Biochemist: The target is a DUF971 domain-containing protein from an Ignavibacteria bacterium, and the binder is a nanobody.

Target sequence: MLPTSIKIVEKDYLKIEWKDNNVSLIKLSTLRHNCPCALCASEKENRGDKYFPIYSVEELTISNINIIGNYALGITWKDGHNTGIYEFGYLKKIDNSKST

Starting nanobody: QVQLQESGGGLVQPGGSLRLSCAASGSIFGINNMGWYRQAPGKQREQVATINYDGSTDYADSVKGRFTISRDNAKNTVYLQMNSLKPEDTAVYYCNAWLRLSPYDIVYSWGQGTQVTVSS

A model of the two together, with the target as the first chain:
């Protein structure tokens, strides 16, 4: 499913409007916690159930977003972390795992 | 209101060339990715070519070697150079882009389309 609009709302959510008119609202802390880059994935795997990072304001502030091809969102955080490439299907999965 | 506007379509003989242009109107922070799509009568819209913000490109197999996508970031404009045109290239050609409305607000937008007809 393809997005049609992506923006930061209320300073702490990523809002995604999808082509089917559904809306995802993902908290920035959840987005950072689920960063799919190799380094972040490795840290989660090595720490397992003990992976509970405490984030600084800069680690939870987005400085830039970019669309990568027609398949993913690239996020640059204010702390300089920019290696996370969030495929659109992955963004939907993150949102669905929290929708309760 | 920001809009995308295509131009350069028309009627051309097989083997001929056309250059399509698509310009964003209005005040924007920039354009992320841009692309060209086409839709022939009775068929689904298909990707023709895309160009990322970093200049990297992707082409449908049916147009590789014949079509070239390019962009002019200063003019917020994307181009499609179409060479060696064939009757099967006949379609309405649409541009699209991710338009940056603010540093953190991007929206996917389509143009209205321009007709390309390749006819002997």
């Amino acid at each position: 499913m393809l997005p049609t609009s992506i923006k930061i709302v209320e300073k702490d959510y990523l809002k995604i409007e999808w082509k089917d008119n559904n809306v995802s609202l993902i908290k920035l802390s959840t987005l950072r916690h689920n960063c799919p880059c190799a380094l972040c994935a490795s840290e989660k795997e090595n720490r397992g159930d003990k992976y509970f990072p405490i984030y600084s304001v800069e680690e939870l502030t987005i400085s830039n977003i970019n669309i990568i091809g027609n398949y993913a969102l690239g996020i640059t955080w204010k702390d300089g972390h920019n290696t996370g490439i969030y495929e659109f299907g992955y963004l939907k999965k993150i949102d669905n795992s929290k929708s309760t | 209101q920001v809009q995308l506007q295509e131009s350069g379509g028309g009627l051309v003989q097989p083997g001929g060339s056309l250059r399509l242009s698509c310009a964003a109107s209005g005040s924007i922070f920039g354009i992320n990715n841009m692309g060209w799509y086409r839709q022939a009568p009775g068929k689904q819209r298909e990707q023709v070519a895309t160009i990322n913000y970093d200049g990297s490109t992707d082409y449908a197999d049916s147009v590789k070697g014949r079509f070239t996508i390019s962009r002019d970031n200063a003019k917020n404009t994307v181009y499609l150079q179409m060479n060696s045109l064939k009757p099967e290239d006949t379609a309405v050609y649409y541009c699209n882009a991710w338009l940056r409305l603010s540093p953190y607000d991007i929206v996917y937008s389509w143009g209205q389309g321009t007709q390309v007809t390749v006819s002997s």

With each chain numbered sequentially, how do they sit together?

Structural biologist: CDR3 lies along a target strand, with Tyr104, Ile106 and Tyr108 making backbone hydrogen bonds to the target's Ile8, Ile6 and Thr4. CDR1, CDR2 and other CDR3 side chains meet the target stretch from Ser63 to Gly69. Structures and outcomes alike are computed, not measured: each swap's effect is inferred from how a model rates the predicted interface.

Biochemist: The first step is p.Asn32Gly/p.Trp98Lys/p.Arg100Lys. What happens?

Structural biologist: Asn32 hydrogen-bonds to target Asn66 and Ile67, Trp98 rests on target Pro3, Thr4 and Ile67, and Arg100 bonds to target Asn64, Ile65 and Asn66. Computed binding goes down sharply, leaving no reliable placement. Lysine probably suits the largely nonpolar patch poorly, but three anchors change at once.

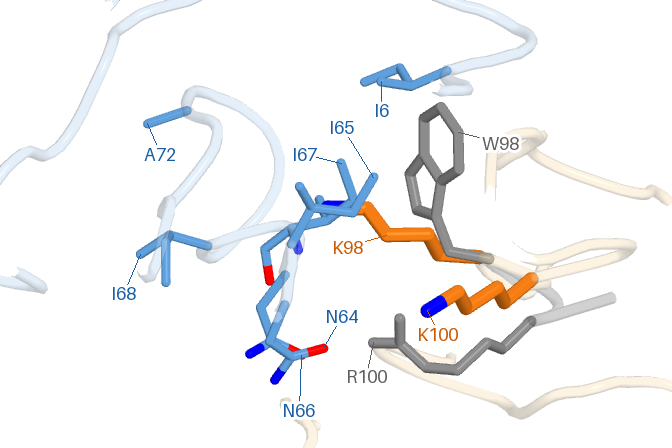
p.Trp98Lys/p.Arg100Lys on the parent's pose near target Asn64 to Ile68, with old side chains gray, new ones orange and target residues blue. Throughout, dashed lines are the polar contacts of just the one model drawn; the text follows the consensus of the predictions, so the two can differ.

Biochemist: And p.Asn52Tyr/p.Val107Glu/p.Tyr108Phe?

Structural biologist: Asn52 in CDR2 grazes target Gly69, Val107 brushes target Thr4 and Ser5, and Tyr108 pairs with that Thr4. The step is computed to be favorable and becomes the parent, the design later swaps build on. Tyr52 now lies against Gly69, Phe108 keeps the pairing, and Glu107 stays marginal. Pro103 and Tyr104 gain contact with target Ile65, though some hydrogen bonds elsewhere go. Better packing may explain the gain, but no swap can be singled out.

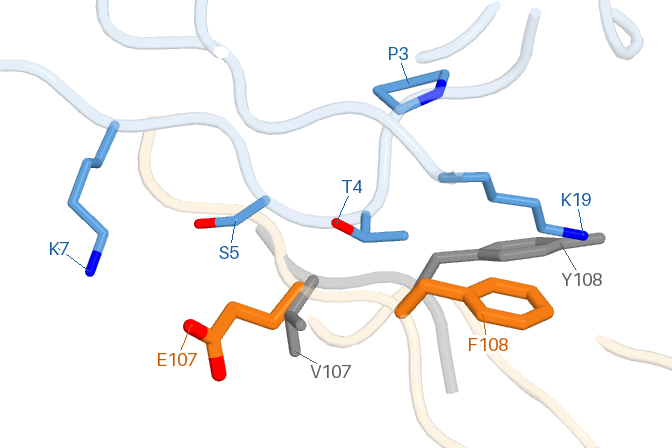
p.Val107Glu/p.Tyr108Phe beside target Pro3, Thr4, Ser5 and Lys7.

Biochemist: What about p.Tyr53Asn/p.Trp98Ile/p.Arg100His?

Structural biologist: Tyr53 leans on target Asn66, Trp98 covers target Pro3, Thr4 and Ile67, and Arg100 bonds to target Asn64 and Ile65. This is predicted to weaken binding greatly. The nanobody shifts: Asn53 loses contact, Ile98 keeps only Ile67, and His100 scarcely reaches Ile65. The shorter side chains apparently cannot span the same gaps.

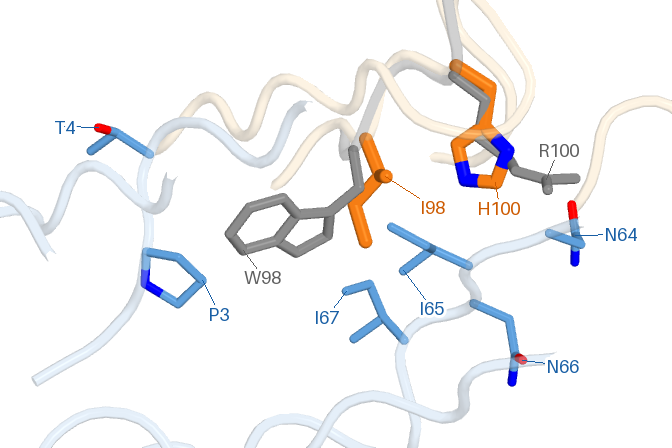
p.Trp98Ile/p.Arg100His with target Pro3, Thr4, Ile65 and Ile67.

Biochemist: How does p.Gly55Pro/p.Trp98Phe/p.Pro103Thr fare?

Structural biologist: Gly55 in CDR2 has no stable contact, Trp98 sits as before, and Pro103 makes a backbone bond with target Ile65. Computed binding goes up, so this is the new parent. The pose moves, with Phe98 against target Ile67 and Asn70, Thr103 against target Asn64, and Pro55 still free. CDR1 loses contacts, while framework Tyr37 and Gln47 reach Asn70. The smaller ring may permit this seating, though the other swaps could contribute.

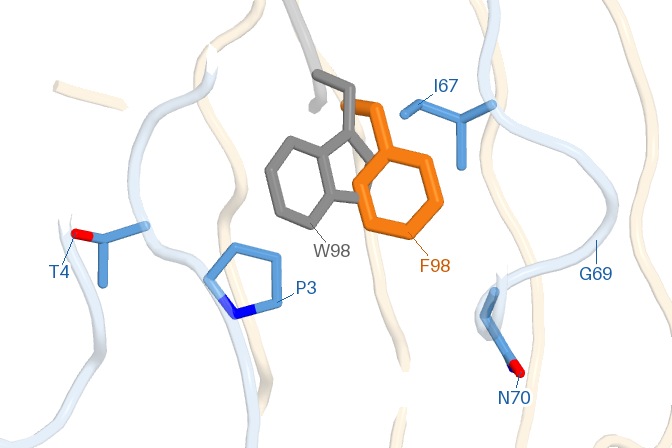
p.Trp98Phe among target Pro3, Ile67, Gly69 and Asn70.

Biochemist: What does p.Ile28Phe do?

Structural biologist: Ile28, in CDR1, makes no lasting contact with the target. The swap is computed to be strongly unfavorable, and the model cannot settle on a complex. Contacts don't explain this; perhaps the ring disturbs the loop's own packing.

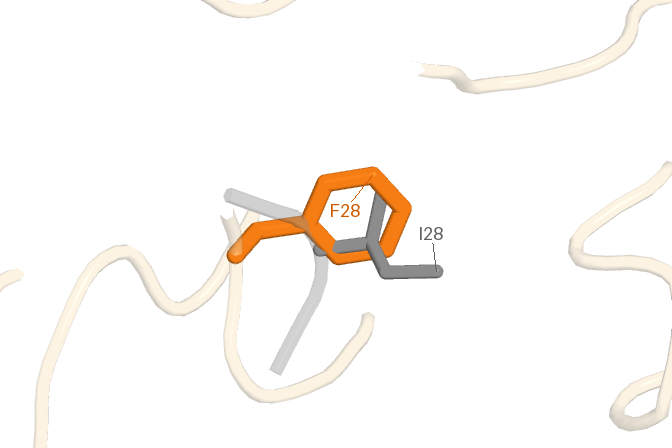
p.Ile28Phe on the parent's pose, with no target residue near enough to draw.

Biochemist: And p.Phe98Leu/p.Thr103Gln/p.Asp105Asn?

Structural biologist: Phe98 touches target Ile67 and Asn70, Thr103 meets target Asn64, and Asp105 forms a salt bridge with target Lys7. Computed binding goes down steeply, with no dependable pose. Losing both a flat ring and a charge pair is a plausible cause.

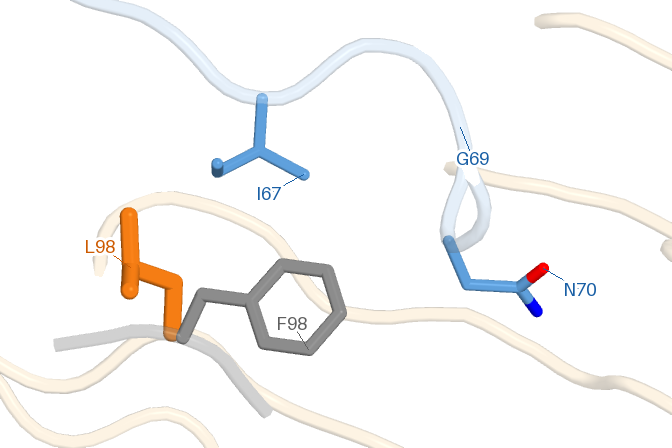
p.Phe98Leu on the parent's pose, beside target Ile67, Gly69 and Asn70.

Biochemist: Next is p.Thr50Asp/p.Tyr52Gln/p.Phe108Tyr.

Structural biologist: Thr50 rests on target Gly69, and Tyr52 bonds to that glycine's backbone. Phe108 now nestles among target Pro3 to Ile6, Ile67 and Phe88. Together the swaps are predicted to weaken binding severely. Asp50 and Gln52 all but let go, and several contacts with target Asn70 vanish. Tyr108 keeps its backbone pairing but packs only against target Leu2 and Thr4. Tyrosine served in the starting pose, but its hydroxyl may fit badly in this more enclosed, nonpolar spot.

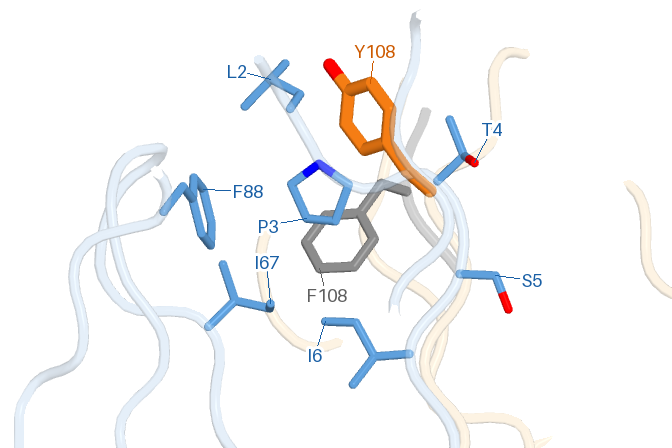
p.Phe108Tyr with target Leu2 to Ile6, Ile67 and Phe88.

Biochemist: What about p.Tyr104Thr?

Structural biologist: Tyr104 pairs with the backbone of target Ile8, bonds to the backbone of target Ile62, and lies across both and target Ser63. The swap is computed to be highly unfavorable, and no convincing complex emerges. Threonine could make the same backbone pairing, so the large side chain probably matters in itself.

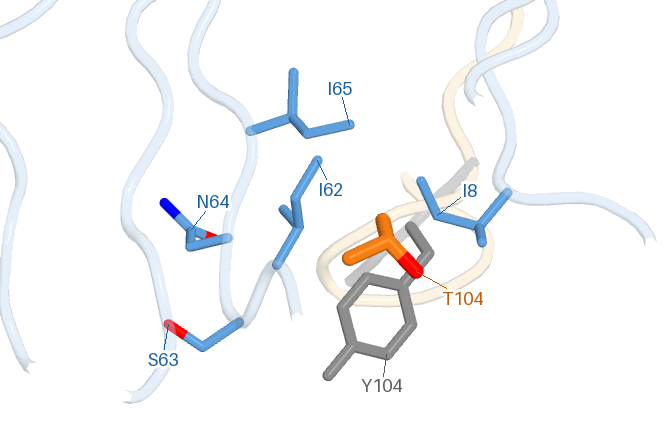
p.Tyr104Thr near target Ile8, Ile62 and Ser63.

Biochemist: And in the combination p.Tyr52Ser/p.Asn96Tyr/p.Tyr104Thr?

Structural biologist: Tyr52 bonds to target Gly69, Asn96 at the base of CDR3 bonds to target Asn70, and Tyr104 sits as just described. Computed binding goes down a long way. Ser52 and Tyr96 find no steady partner, and other contacts with Asn70 disappear. Thr104 touches target Ile8, Ile62 and Ile65 but loses the hydrogen bonds. CDR1 regains contacts, which apparently cannot make up for these losses.

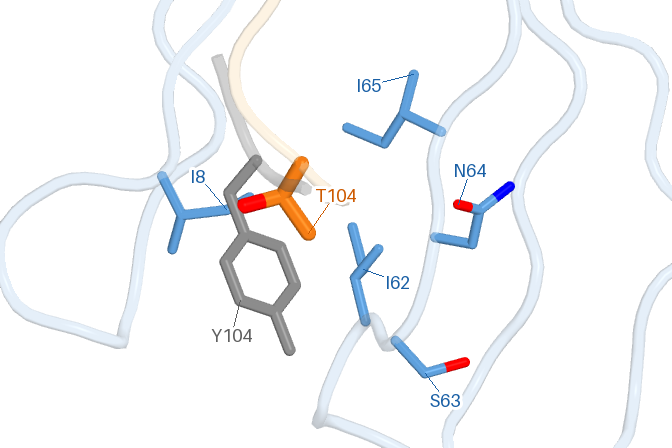
p.Tyr104Thr with target Ile8, Ile62 and Ile65.

Biochemist: How about p.Thr50Pro/p.Tyr52Val/p.Thr103Ser?

Structural biologist: Thr50 and Tyr52 hold target Gly69, while Thr103 meets target Asn64. The set is predicted to weaken binding drastically, leaving the placement uncertain. Valine cannot supply tyrosine's hydrogen bond, and proline may distort the strand entering CDR2.

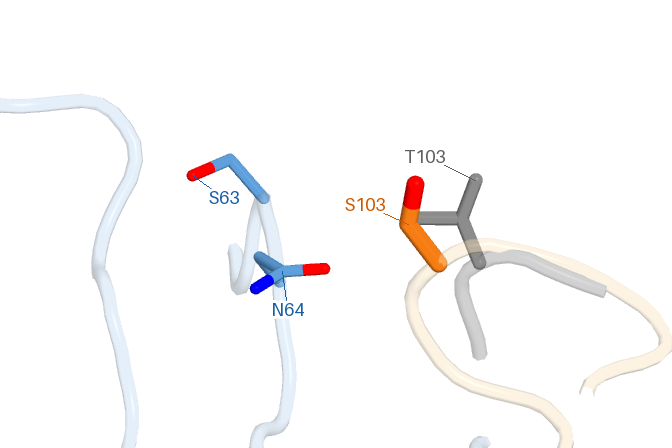
p.Thr103Ser beside target Ser63 and Asn64.

Biochemist: Then p.Asn33Ile/p.Phe98Leu/p.Thr103Asn?

Structural biologist: Asn33 only skims target Ile67 and Gly69, Phe98 contacts target Ile67 and Asn70, and Thr103 touches target Asn64. Computed binding goes down heavily, again without a trustworthy pose. Leucine may cover the patch less well than a ring, but both steps containing it also replace Thr103, so the cause stays open.

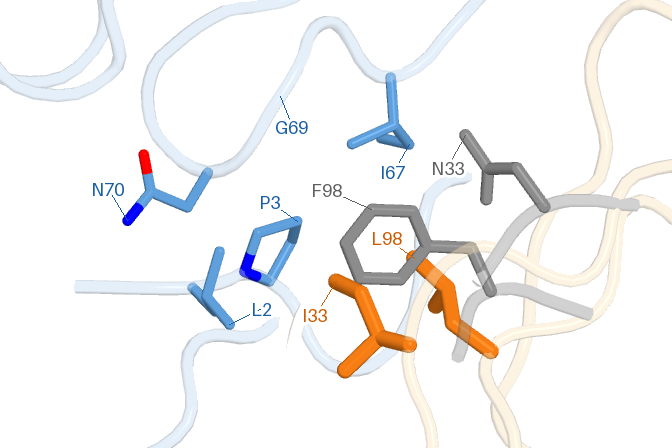
p.Asn33Ile/p.Phe98Leu near target Ile67, Gly69 and Asn70.

Biochemist: What comes of p.Thr50Ser/p.Arg100His/p.Asp105Tyr?

Structural biologist: Thr50 touches target Gly69, Arg100 bonds to the backbone of target Ile65, and Asp105 pairs with target Lys7. This step is computed to be unfavorable. Ser50 loses contact, His100 rests on target Asn66 instead, and Tyr105 lies against Lys7 without a salt bridge. Packing seems to replace those polar bonds only partly.

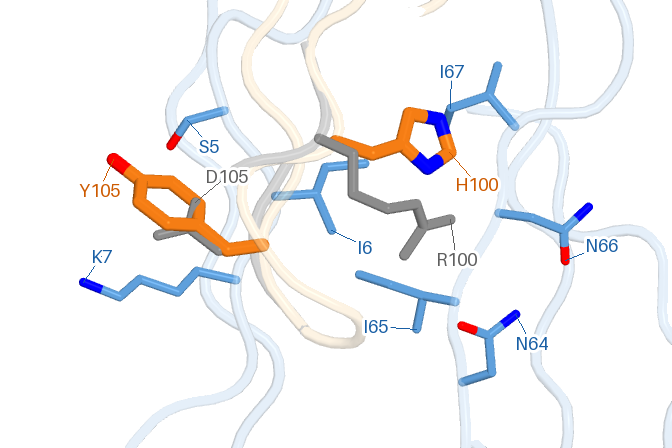
p.Arg100His/p.Asp105Tyr with target Lys7, Ile65 and Asn66.

Biochemist: And p.Tyr52Phe/p.Asn96Tyr/p.Ile106Ser?

Structural biologist: Tyr52 and Asn96 bond to target Gly69 and Asn70, respectively. Ile106 pairs with the backbone of target Ile6 and sits against target Ile65 and Ile67. A large drop in computed binding follows, and no pose is credible. Phenylalanine lacks the bonding hydroxyl, tyrosine may crowd Asn70, and serine probably leaves the isoleucines poorly covered.

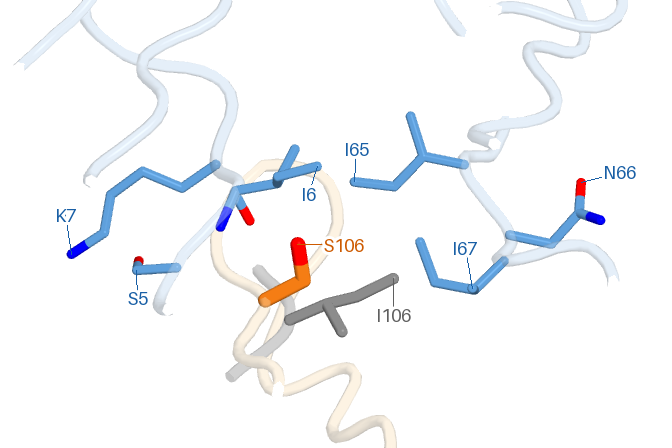
p.Ile106Ser on the parent's pose, near target Ile6, Ile65 and Ile67.

Biochemist: What does p.Gly30Arg do?

Structural biologist: Gly30 is in CDR1, with no steady target contact. The swap is predicted to strengthen binding and joins the parent. Arg30 makes no steady contact either, although framework Arg45 gains a hydrogen bond to target Asn70. The effect looks indirect, and the contacts don't reveal how it arises.

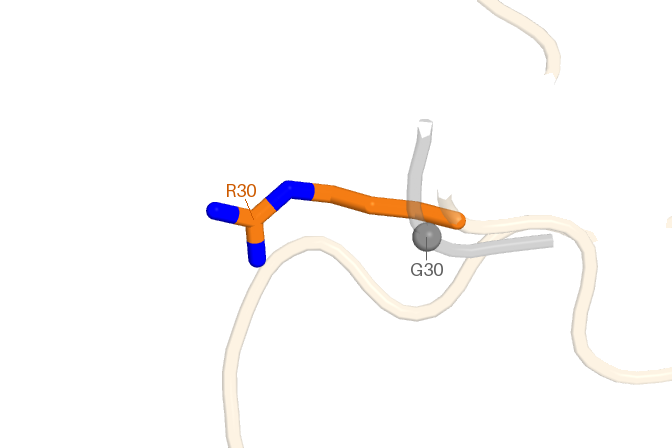
p.Gly30Arg, with no target residue close enough to show.

Biochemist: How does p.Asn96Gln/p.Arg100Asn/p.Ile106Thr fare?

Structural biologist: Asn96 bonds to target Asn70, Arg100 bonds to target Ile65, and Ile106 lies against target Ile65 and Ile67. The combination is computed to be very unfavorable, with no well-defined complex. Both hydrogen-bonding side chains change length, and threonine offers less nonpolar surface; any of these could be responsible.

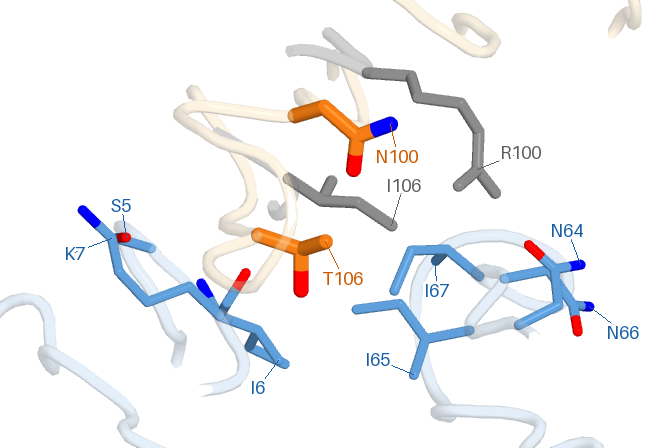
p.Arg100Asn/p.Ile106Thr on the parent's pose, beside target Ile6, Ile65 and Ile67.

Biochemist: And p.Phe98Tyr/p.Tyr104Asn/p.Asp105Glu?

Structural biologist: Phe98 meets target Ile67 and Asn70, Tyr104 covers target Ile8, Ile62 and Ser63, and Asp105 pairs with target Lys7. Computed binding goes down markedly. The pose shifts, Tyr98 trades Asn70 for a hydrogen bond to the backbone of target Pro3, and framework bonds to Asn70 are lost. Asn104 keeps its hydrogen bonds but packs only against Ile8, while Glu105 touches Lys7 without the salt bridge. Keeping a ring or a charge is apparently not enough without the fit.

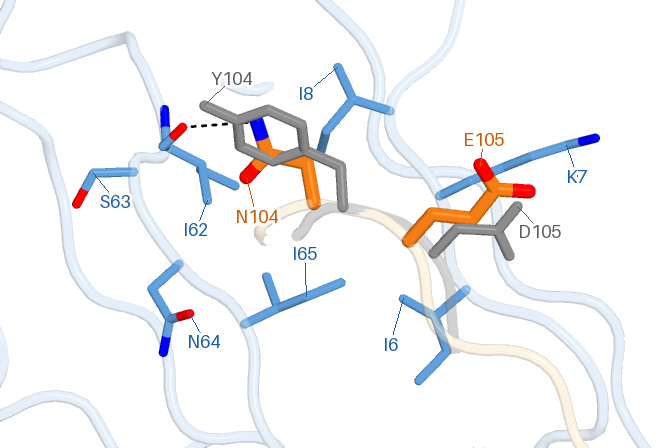
p.Tyr104Asn/p.Asp105Glu with target Lys7, Ile8, Ile62 and Ser63.

Biochemist: Which design comes out best overall?

Structural biologist: The one carrying p.Gly30Arg/p.Asn52Tyr/p.Gly55Pro/p.Trp98Phe/p.Pro103Thr/p.Val107Glu/p.Tyr108Phe. It is predicted to bind far more strongly than the start, and its interface is modelled with confidence.

Final nanobody: QVQLQESGGGLVQPGGSLRLSCAASGSIFRINNMGWYRQAPGKQREQVATIYYDPSTDYADSVKGRFTISRDNAKNTVYLQMNSLKPEDTAVYYCNAFLRLSTYDIEFSWGQGTQVTVSS

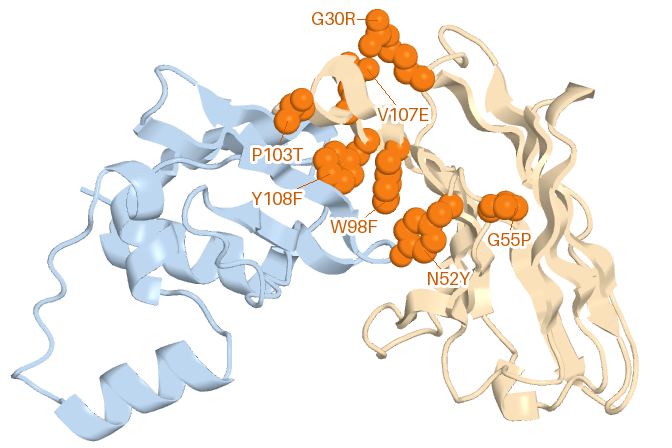
The whole final complex, with the target pale blue, the binder pale orange and side chains that differ from the start as orange spheres.

Biochemist: So what does this target want from a binder?

Structural biologist: The predictions favor a CDR3 that pairs through its backbone with target Thr4, Ile6 and Ile8, using Phe108, Ile106 and Tyr104, whose bulky side chains cover the neighboring hydrophobic surface. Phe98 adds a ring against target Ile67. Around these, they favor polar groups of the right reach: Asp105 for target Lys7, Arg100 for the backbone of target Ile65, and Tyr52, alongside Thr50, for target Gly69. Asn96 and framework Trp36, Arg45, Gln47 and Trp110 gather around target Asn70.

They disfavor shrinking Tyr104 and, less certainly because those swaps came in groups, making position 106 polar, adding hydroxyls to Phe98 or Phe108, or replacing the polar anchors. CDR1 deserves care even where it makes no contact, since the predictions favor arginine at 30 and strongly disfavor phenylalanine at 28.